# Fitting a nanobody to RadC, side chain by side chain

The surface in play is made of a short stretch of helix, two strand segments and the loops beside them, where leucines lie among charged side chains. It belongs to the DNA repair protein RadC from Sphingopyxis, and the sequence here may be just one domain. The binder is a 124-residue nanobody.

Target sequence: MARHLLRPLFEDGRETLLLAGFDAFERLVRLECVDGDATGRCVIPTRSWRTLLDGGIATVIMAHNHPSGIALPSDTDIGTTHNAALFLRTLGVDLVDHLIFVADGHFSFRTAEML

Starting nanobody: QVQLVESGGGLVQAGGSLRLSCAASRRDVIILAMAWFRQAPGKEREFVAKIIWVAGSTTYGDSVKGRFTISRDNAEYLVYLQMDSLKPEDTAVYYCAALAYRPSSRRPSEFDYWGQGTQVTVSS

Nothing here is measured in a lab: every structure, outcome and effect on binding is a computed prediction. Residues are numbered sequentially along each chain, without an antibody numbering scheme. Substitutions are always in the nanobody, and each mutant is made from the best design so far and compared with it.

## The CDR2 and CDR3 loops

Problem: The binder's S57 grazes the target's E11, and its P103 brushes the target's R27. What does S57G+P103Q do?

Solution: It scores below the starting design. G57 still grazes E11 and Q103 only skims the target's R27, L28 and V29, while the binder's V54 loses the target's L18. Both substitutions free the backbone, which may loosen the loops with no firm contact in return.

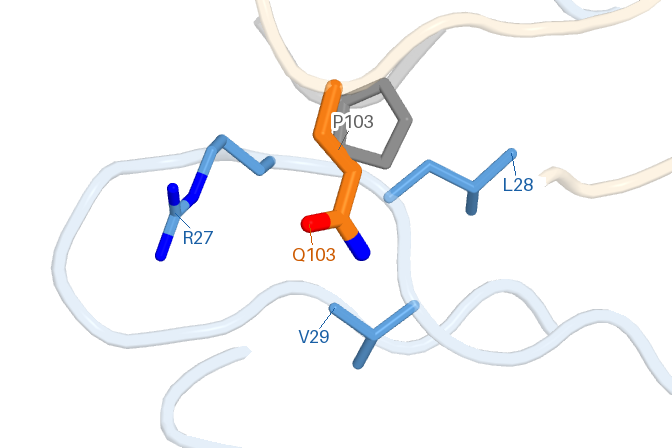
P103Q beside target R27, L28 and V29, with the old side chain gray, the new one orange and target residues blue. Each close-up shows one of several predicted models, with close polar atoms joined by dashes; the description keeps to bonds found in a majority of the models.

Problem: The binder's V54 nestles against the target's L18, L31, E32 and C33. Its A55 grazes the target's T16 and C33, and its S109 has no steady partner. How does V54A+A55G+S109E fare?

Solution: It scores far below the start, with no reliable binding position predicted. Trimming valine to alanine probably leaves a hydrophobic hollow underfilled, though the other substitutions may contribute.

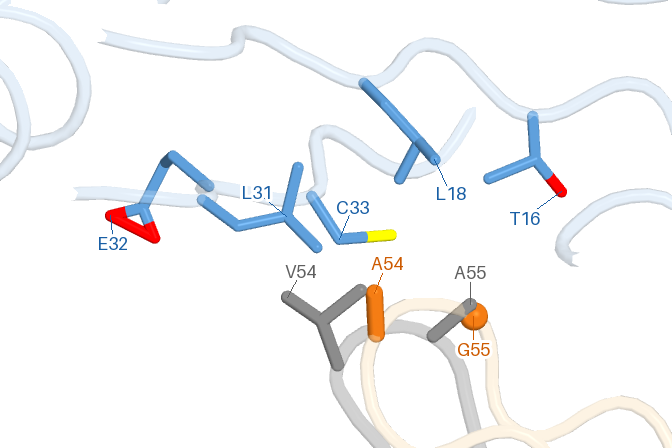
V54A and A55G with target T16, L18, L31, E32 and C33.

Problem: The binder's T59 hydrogen-bonds to the target's E11, and its P108 rests on the target's L5. What comes of T59N+P108N?

Solution: The mutant scores about level with the start, which stays in place. N59 only grazes E11 and N108 has no lasting contact, suggesting that neither original interaction is essential.

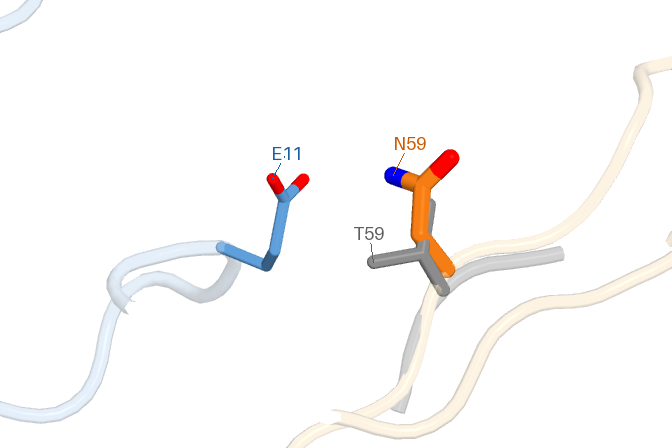
T59N next to target E11.

Problem: Binder V54 sits among the target's L18, L31, E32 and C33, with binder S57 just reaching target E11. What happens with V54Y+S57R?

Solution: This pair scores far below the start, and its placement is uncertain. Tyrosine may be too large for the space valine fills, and arginine may crowd the turn despite the acidic residue nearby.

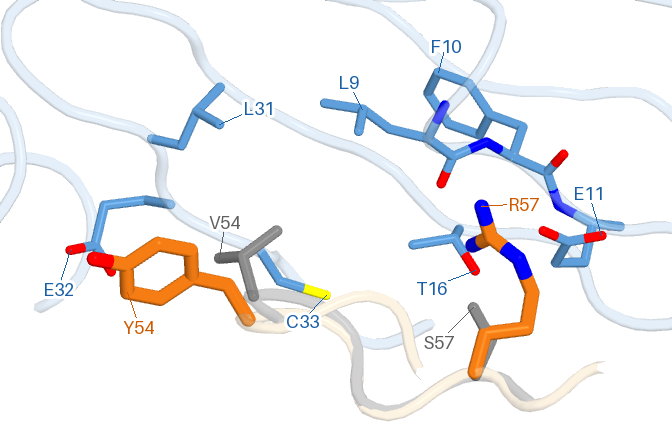
V54Y and S57R laid onto the earlier design's pose, near target L9, E11, L31 and C33.

Problem: The binder's Y101 lies against the target's L5 and L28 and hydrogen-bonds to the L28 backbone. Binder P103 brushes target R27. Where does Y101I+P103K land?

Solution: Far below the start, without a dependable complex. Isoleucine is hydrophobic but lacks tyrosine's reach and hydroxyl, a likely cost. The lysine also brings a positive charge close to R27.

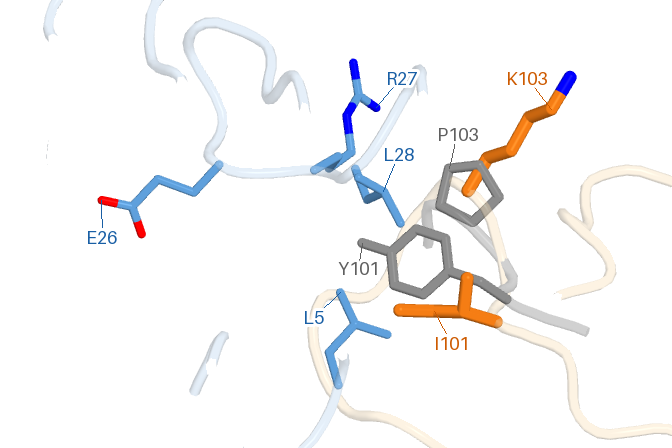
Y101I and P103K with target L5, E26, R27 and L28.

## Around the target's L9, E11 and D12

Problem: The binder's L32 lightly touches the target's L5, L9 and L31. Its S57 grazes target E11, and its T59 hydrogen-bonds to that glutamate. What does L32W+S57K+T59R bring?

Solution: It scores far below the start and finds no convincing fit. Positive charges near a glutamate look attractive, but three larger side chains may be more than this surface can accommodate.

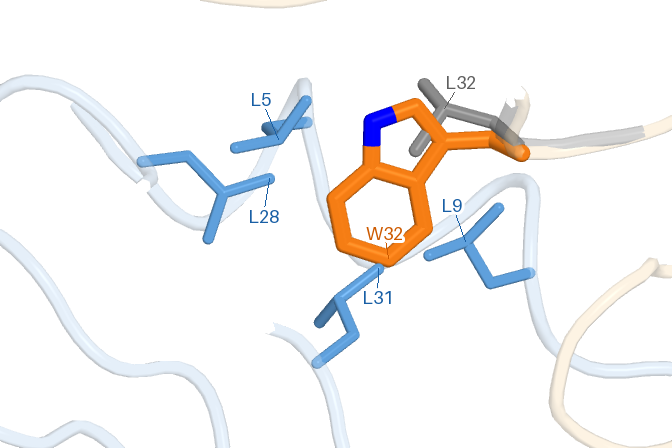
L32W laid onto the earlier design's pose, among target L5, L9, L28 and L31.

Problem: With binder S57 grazing target E11 and binder T59 hydrogen-bonded to it, how does S57G+T59L compare?

Solution: It scores above the start and becomes the best design so far. L59 lies against the target's E11 and D12, G57 skims the target's D12 and R14, and the binder's I52 gains contact with D12. Acidic side chains have nonpolar carbons too, and covering them may outweigh the lost hydrogen bond. Glycine may make room for this, so the credit goes to the pair.

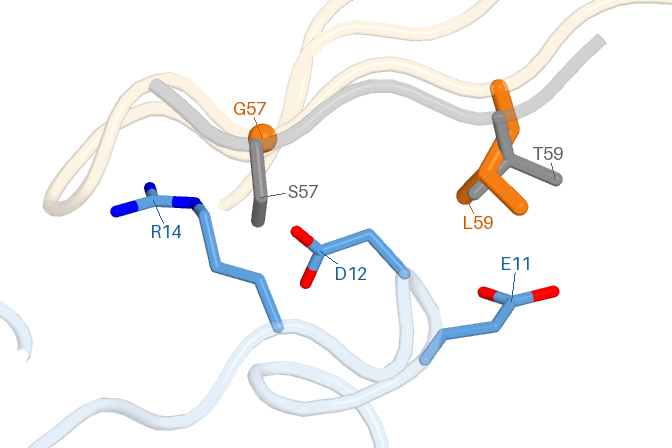
T59L and S57G beside target E11, D12 and R14.

Problem: Binder V54 meets the target's L18, L31, E32 and C33, binder Y101 holds the target's L5 and L28, and binder R107 now leans on target H4. What follows from V54F+Y101N+R107Y?

Solution: The mutant scores far below the best design so far, and no trustworthy arrangement emerges. Phenylalanine may overfill the valine's site while asparagine gives up the ring's packing. Their effects cannot be separated from that of R107Y.

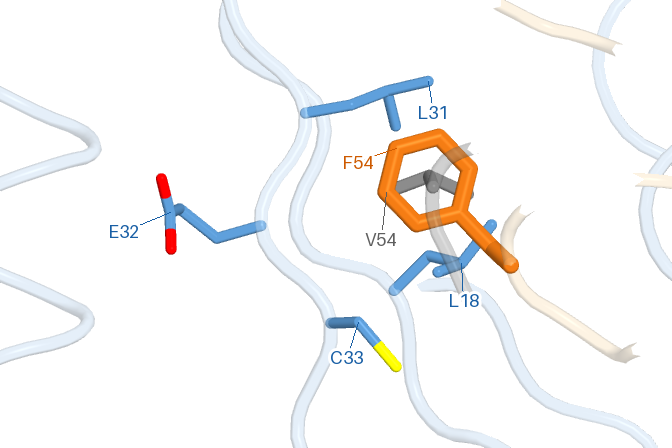
V54F against target L18, L31, E32 and C33.

Problem: The binder's K50 forms a salt bridge with the target's E11, and its G56 just reaches the target's R14. What about K50L+G56R?

Solution: It scores far below the best design so far, with its position on the target unresolved. Leucine cannot balance the glutamate's charge, and the new arginine may repel R14. Either could account for the drop.

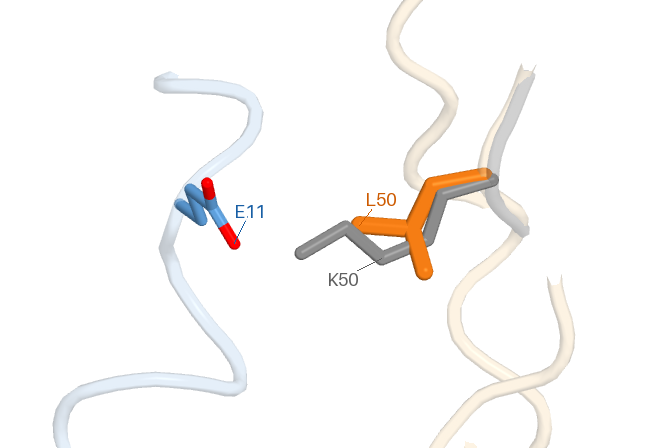
K50L laid onto the earlier design's pose, facing target E11.

## CDR1 and the CDR2 turn

Problem: Binder I30 rests on the target's L28 and V29, while binder S105 has no consistent partner. How does I30T+S105D do?

Solution: The predicted complex becomes unreliable, and the mutant scores far below the best design so far. Threonine keeps isoleucine's branching but is smaller and more polar, probably a poor match for two hydrophobic neighbors. The aspartate's share is unknown.

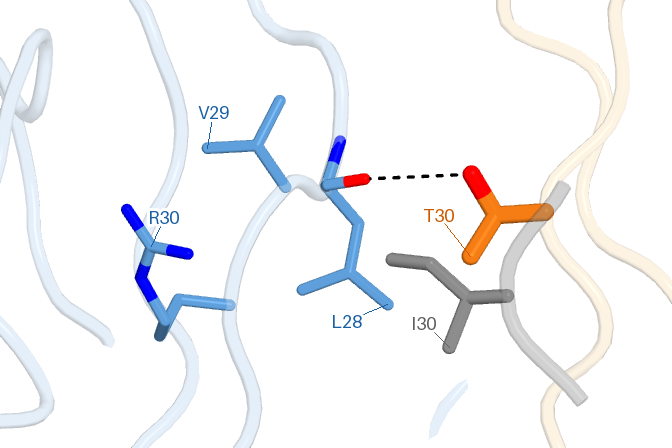
I30T near target L28, V29 and R30.

Problem: Binder G57 skims the target's D12 and R14, and binder R107 leans on target H4. What is the effect of G57D+R107L?

Solution: It scores far below the best design so far and settles into no clear position. An aspartate near D12 could be repelled or simply lack room, and leucine may not replace what the arginine offers H4.

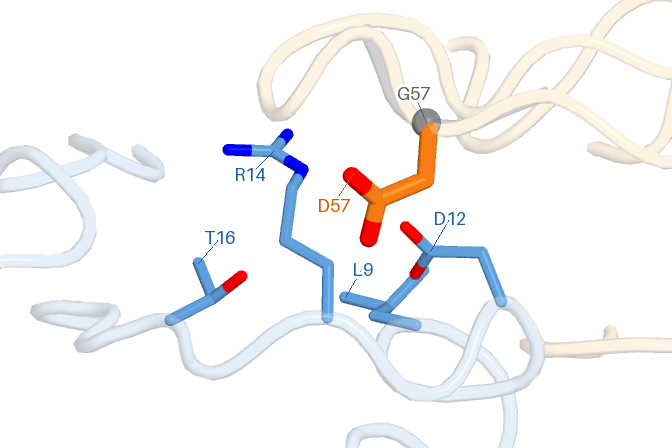
G57D laid onto the earlier design's pose, near target L9, D12, R14 and T16.

Problem: Binder V54 occupies its site by the target's L18, L31, E32 and C33. Binder A55 now touches target C33 and makes a backbone hydrogen bond with target R14, while binder G57 skims D12 and R14. How does V54R+A55D+G57A turn out?

Solution: Far below the best design so far, with the docking in doubt. A long, charged arginine seems ill suited to the valine's mostly hydrophobic site, although the neighboring substitutions could also distort the turn.

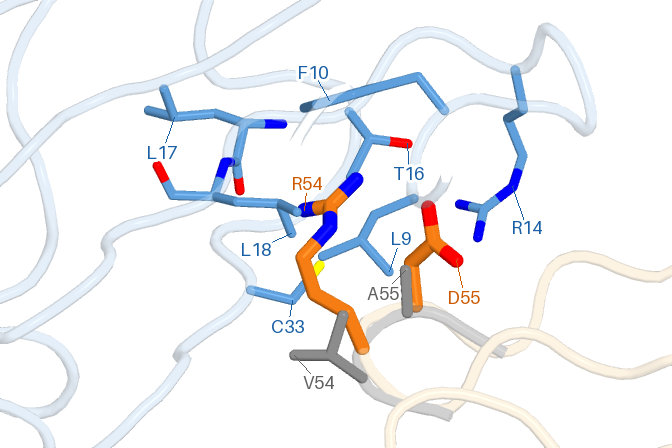
V54R and A55D laid onto the earlier design's pose, near target R14, T16, L18 and C33.

Problem: Binder L32 now rests on target L9. Binder I52 contacts the target's L9, E11 and D12, and binder L59 covers E11 and D12. What does L32F+I52S+L59M yield?

Solution: This mutant scores far below the best design so far and lacks a credible binding mode. Serine probably leaves a gap over L9, while phenylalanine may crowd it. Methionine is the mildest change, but it is not tested alone.

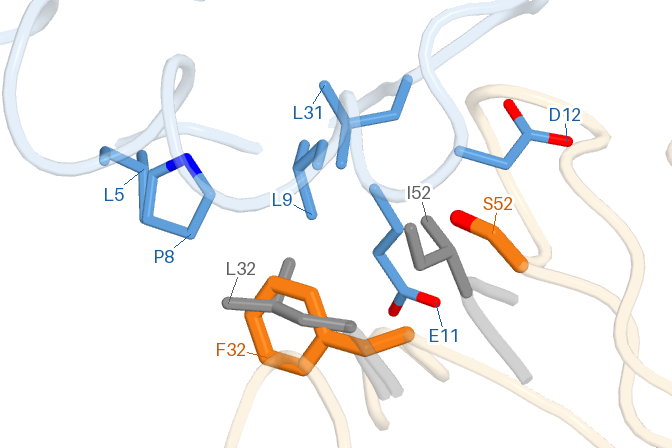
L32F and I52S with target L5, L9, E11, D12 and L31.

Problem: Binder A55 touches target C33 and has its backbone hydrogen bond with target R14. Binder G56 grazes R14, and binder L99 has no steady contact. Where does A55N+G56F+L99R come out?

Solution: It scores above the best design so far, and all three substitutions carry forward. N55 keeps alanine's contacts, F56 only grazes R14, and R99 just reaches target P8. Elsewhere, binder R106 gains target R27 and binder I52 loses target E11. These modest changes do not clearly explain the gain.

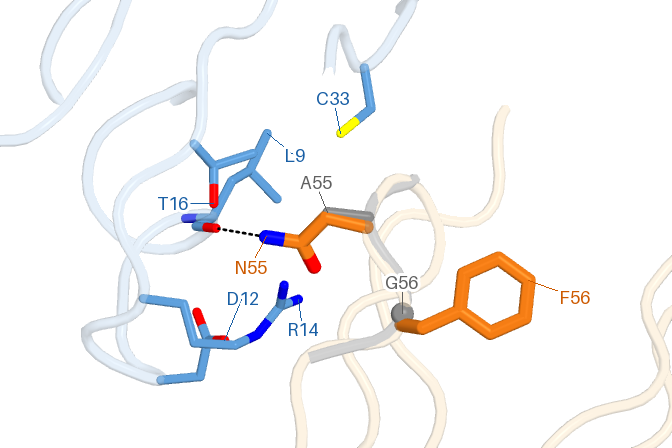
A55N and G56F near target D12, R14, T16 and C33.

## The CDR2 turn and the target's R27 to V29

Problem: Binder G57 skims the target's D12 and R14, and binder P103 now rests on target R27. What happens with G57L+P103A?

Solution: It scores far below the best design so far. A103 keeps R27, binder Y101 also reaches it, and binder K50 gains packing against target E11. L57 presses on D12, but binder I52 loses D12 and binder L59 loses both E11 and D12. The added leucine appears to displace its neighbors, making it the likelier cause.

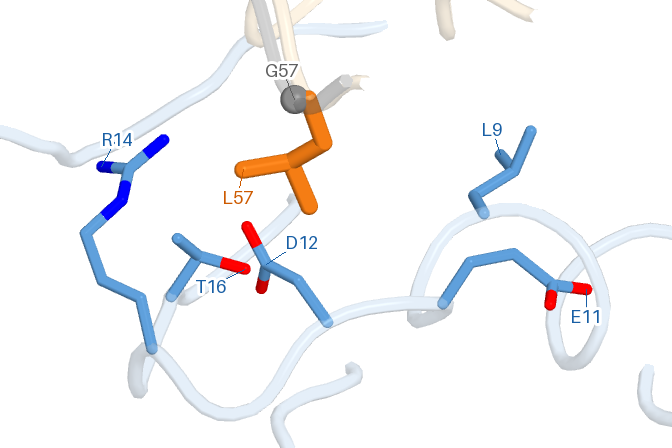
G57L among target L9, E11, D12, R14 and T16.

Problem: Binder I52 contacts the target's L9 and D12, binder G57 skims the target's D12 and R14, and binder Y101 packs against the target's L5 and L28, bonding to the latter's backbone. How does I52L+G57D+Y101H compare?

Solution: With no well-defined complex predicted, it scores far below the best design so far. Histidine is shorter and more polar than tyrosine, leucine branches differently from isoleucine, and aspartate again sits near D12. Any of these could matter.

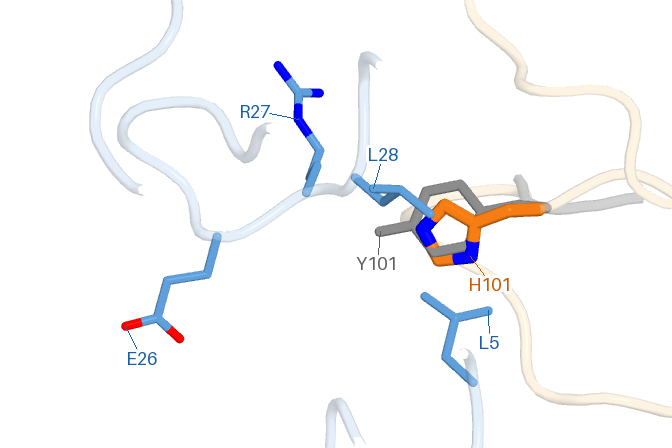
Y101H beside target L5, E26, R27 and L28.

Problem: Binder N55 touches target C33 and makes a backbone hydrogen bond with target R14, while binder P103 rests on target R27. What does N55S+P103Q do?

Solution: The pair scores above the best design so far and takes its place. S55 keeps the R14 bond but gives up C33, and Q103 hydrogen-bonds to the backbone of target L28. That bond plausibly helps, though the serine may too. The same glutamine made only glancing contacts in the first mutant, so its value seems to depend on its surroundings.

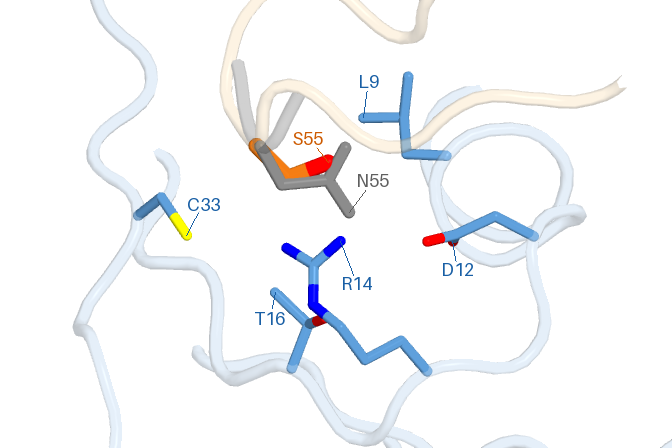
N55S near target D12, R14, T16 and C33.

Problem: Binder I30 rests on the target's L28 and V29, and binder Y101 packs against the target's L5 and L28 with a hydrogen bond to the L28 backbone. What comes of I30R+Y101W?

Solution: It scores far below the best design so far. The binder's R30 trades packing for a hydrogen bond to the V29 backbone. W101 covers the target's M1, L5 and L28 but loses tyrosine's hydrogen bond. Binder R106 also loses target R27 and a hydrogen bond to the backbone of target F25, suggesting that the larger residues push CDR3 out of place.

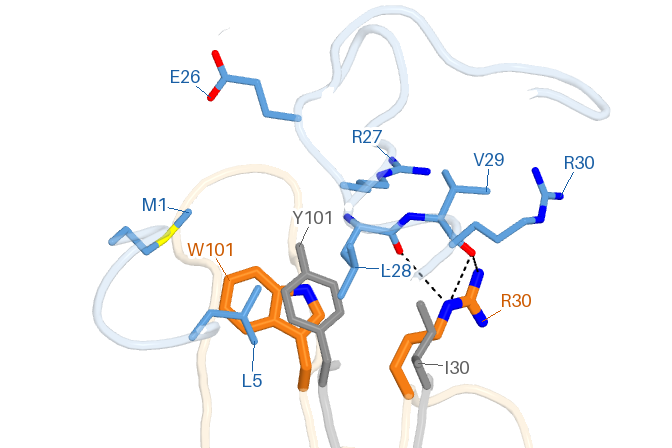
Y101W and I30R with target M1, L5, R27, L28 and V29.

## What this target wants

The best design overall carries A55S+G56F+S57G+T59L+L99R+P103Q. It scores far above the start, and its interface is predicted with confidence.

Final nanobody: QVQLVESGGGLVQAGGSLRLSCAASRRDVIILAMAWFRQAPGKEREFVAKIIWVSFGTLYGDSVKGRFTISRDNAEYLVYLQMDSLKPEDTAVYYCAARAYRQSSRRPSEFDYWGQGTQVTVSS

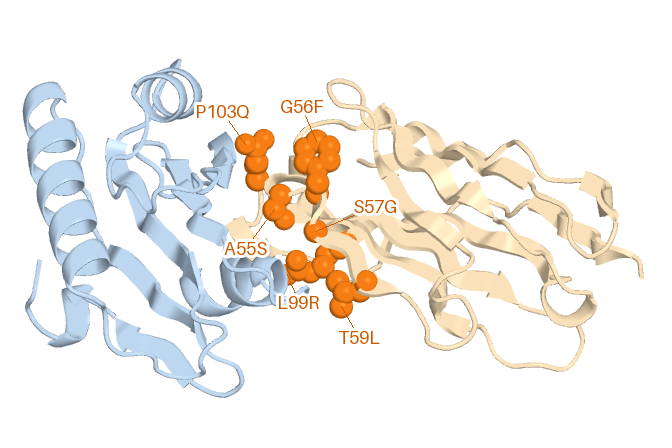
The whole final complex, with the target pale blue, the binder pale orange and side chains that differ from the start as orange spheres.

The predictions favor a closely fitted hydrophobic center. On the binder, that means a compact V54 among the target's L18, L31, E32 and C33, I30 on L28 and V29, L32 on L5, and I52 on L9 and D12. Binder Y101 supplies both a ring for the target's L5 and L28 and a hydrogen bond to the L28 backbone.

At the acidic loop, the favored arrangement pairs binder K50 with target E11, lays binder L59 across E11 and D12, and leaves glycine at 57. Around the rim, the models favor hydrogen bonds involving the backbone: binder S55 with target R14, Q103 with target L28, and R106 with target F25. Binder R99 and P108 rest on the target's helix, though P108 appears replaceable.

The predictions argue against resizing the central side chains, making them more polar, removing the charge at 50, or putting bulk or charge at 57. Every mutant that alters binder position 30, 32, 50, 52, 54 or 101 scores far lower. Because substitutions always arrive in groups, these are patterns across mutants rather than verdicts on single residues.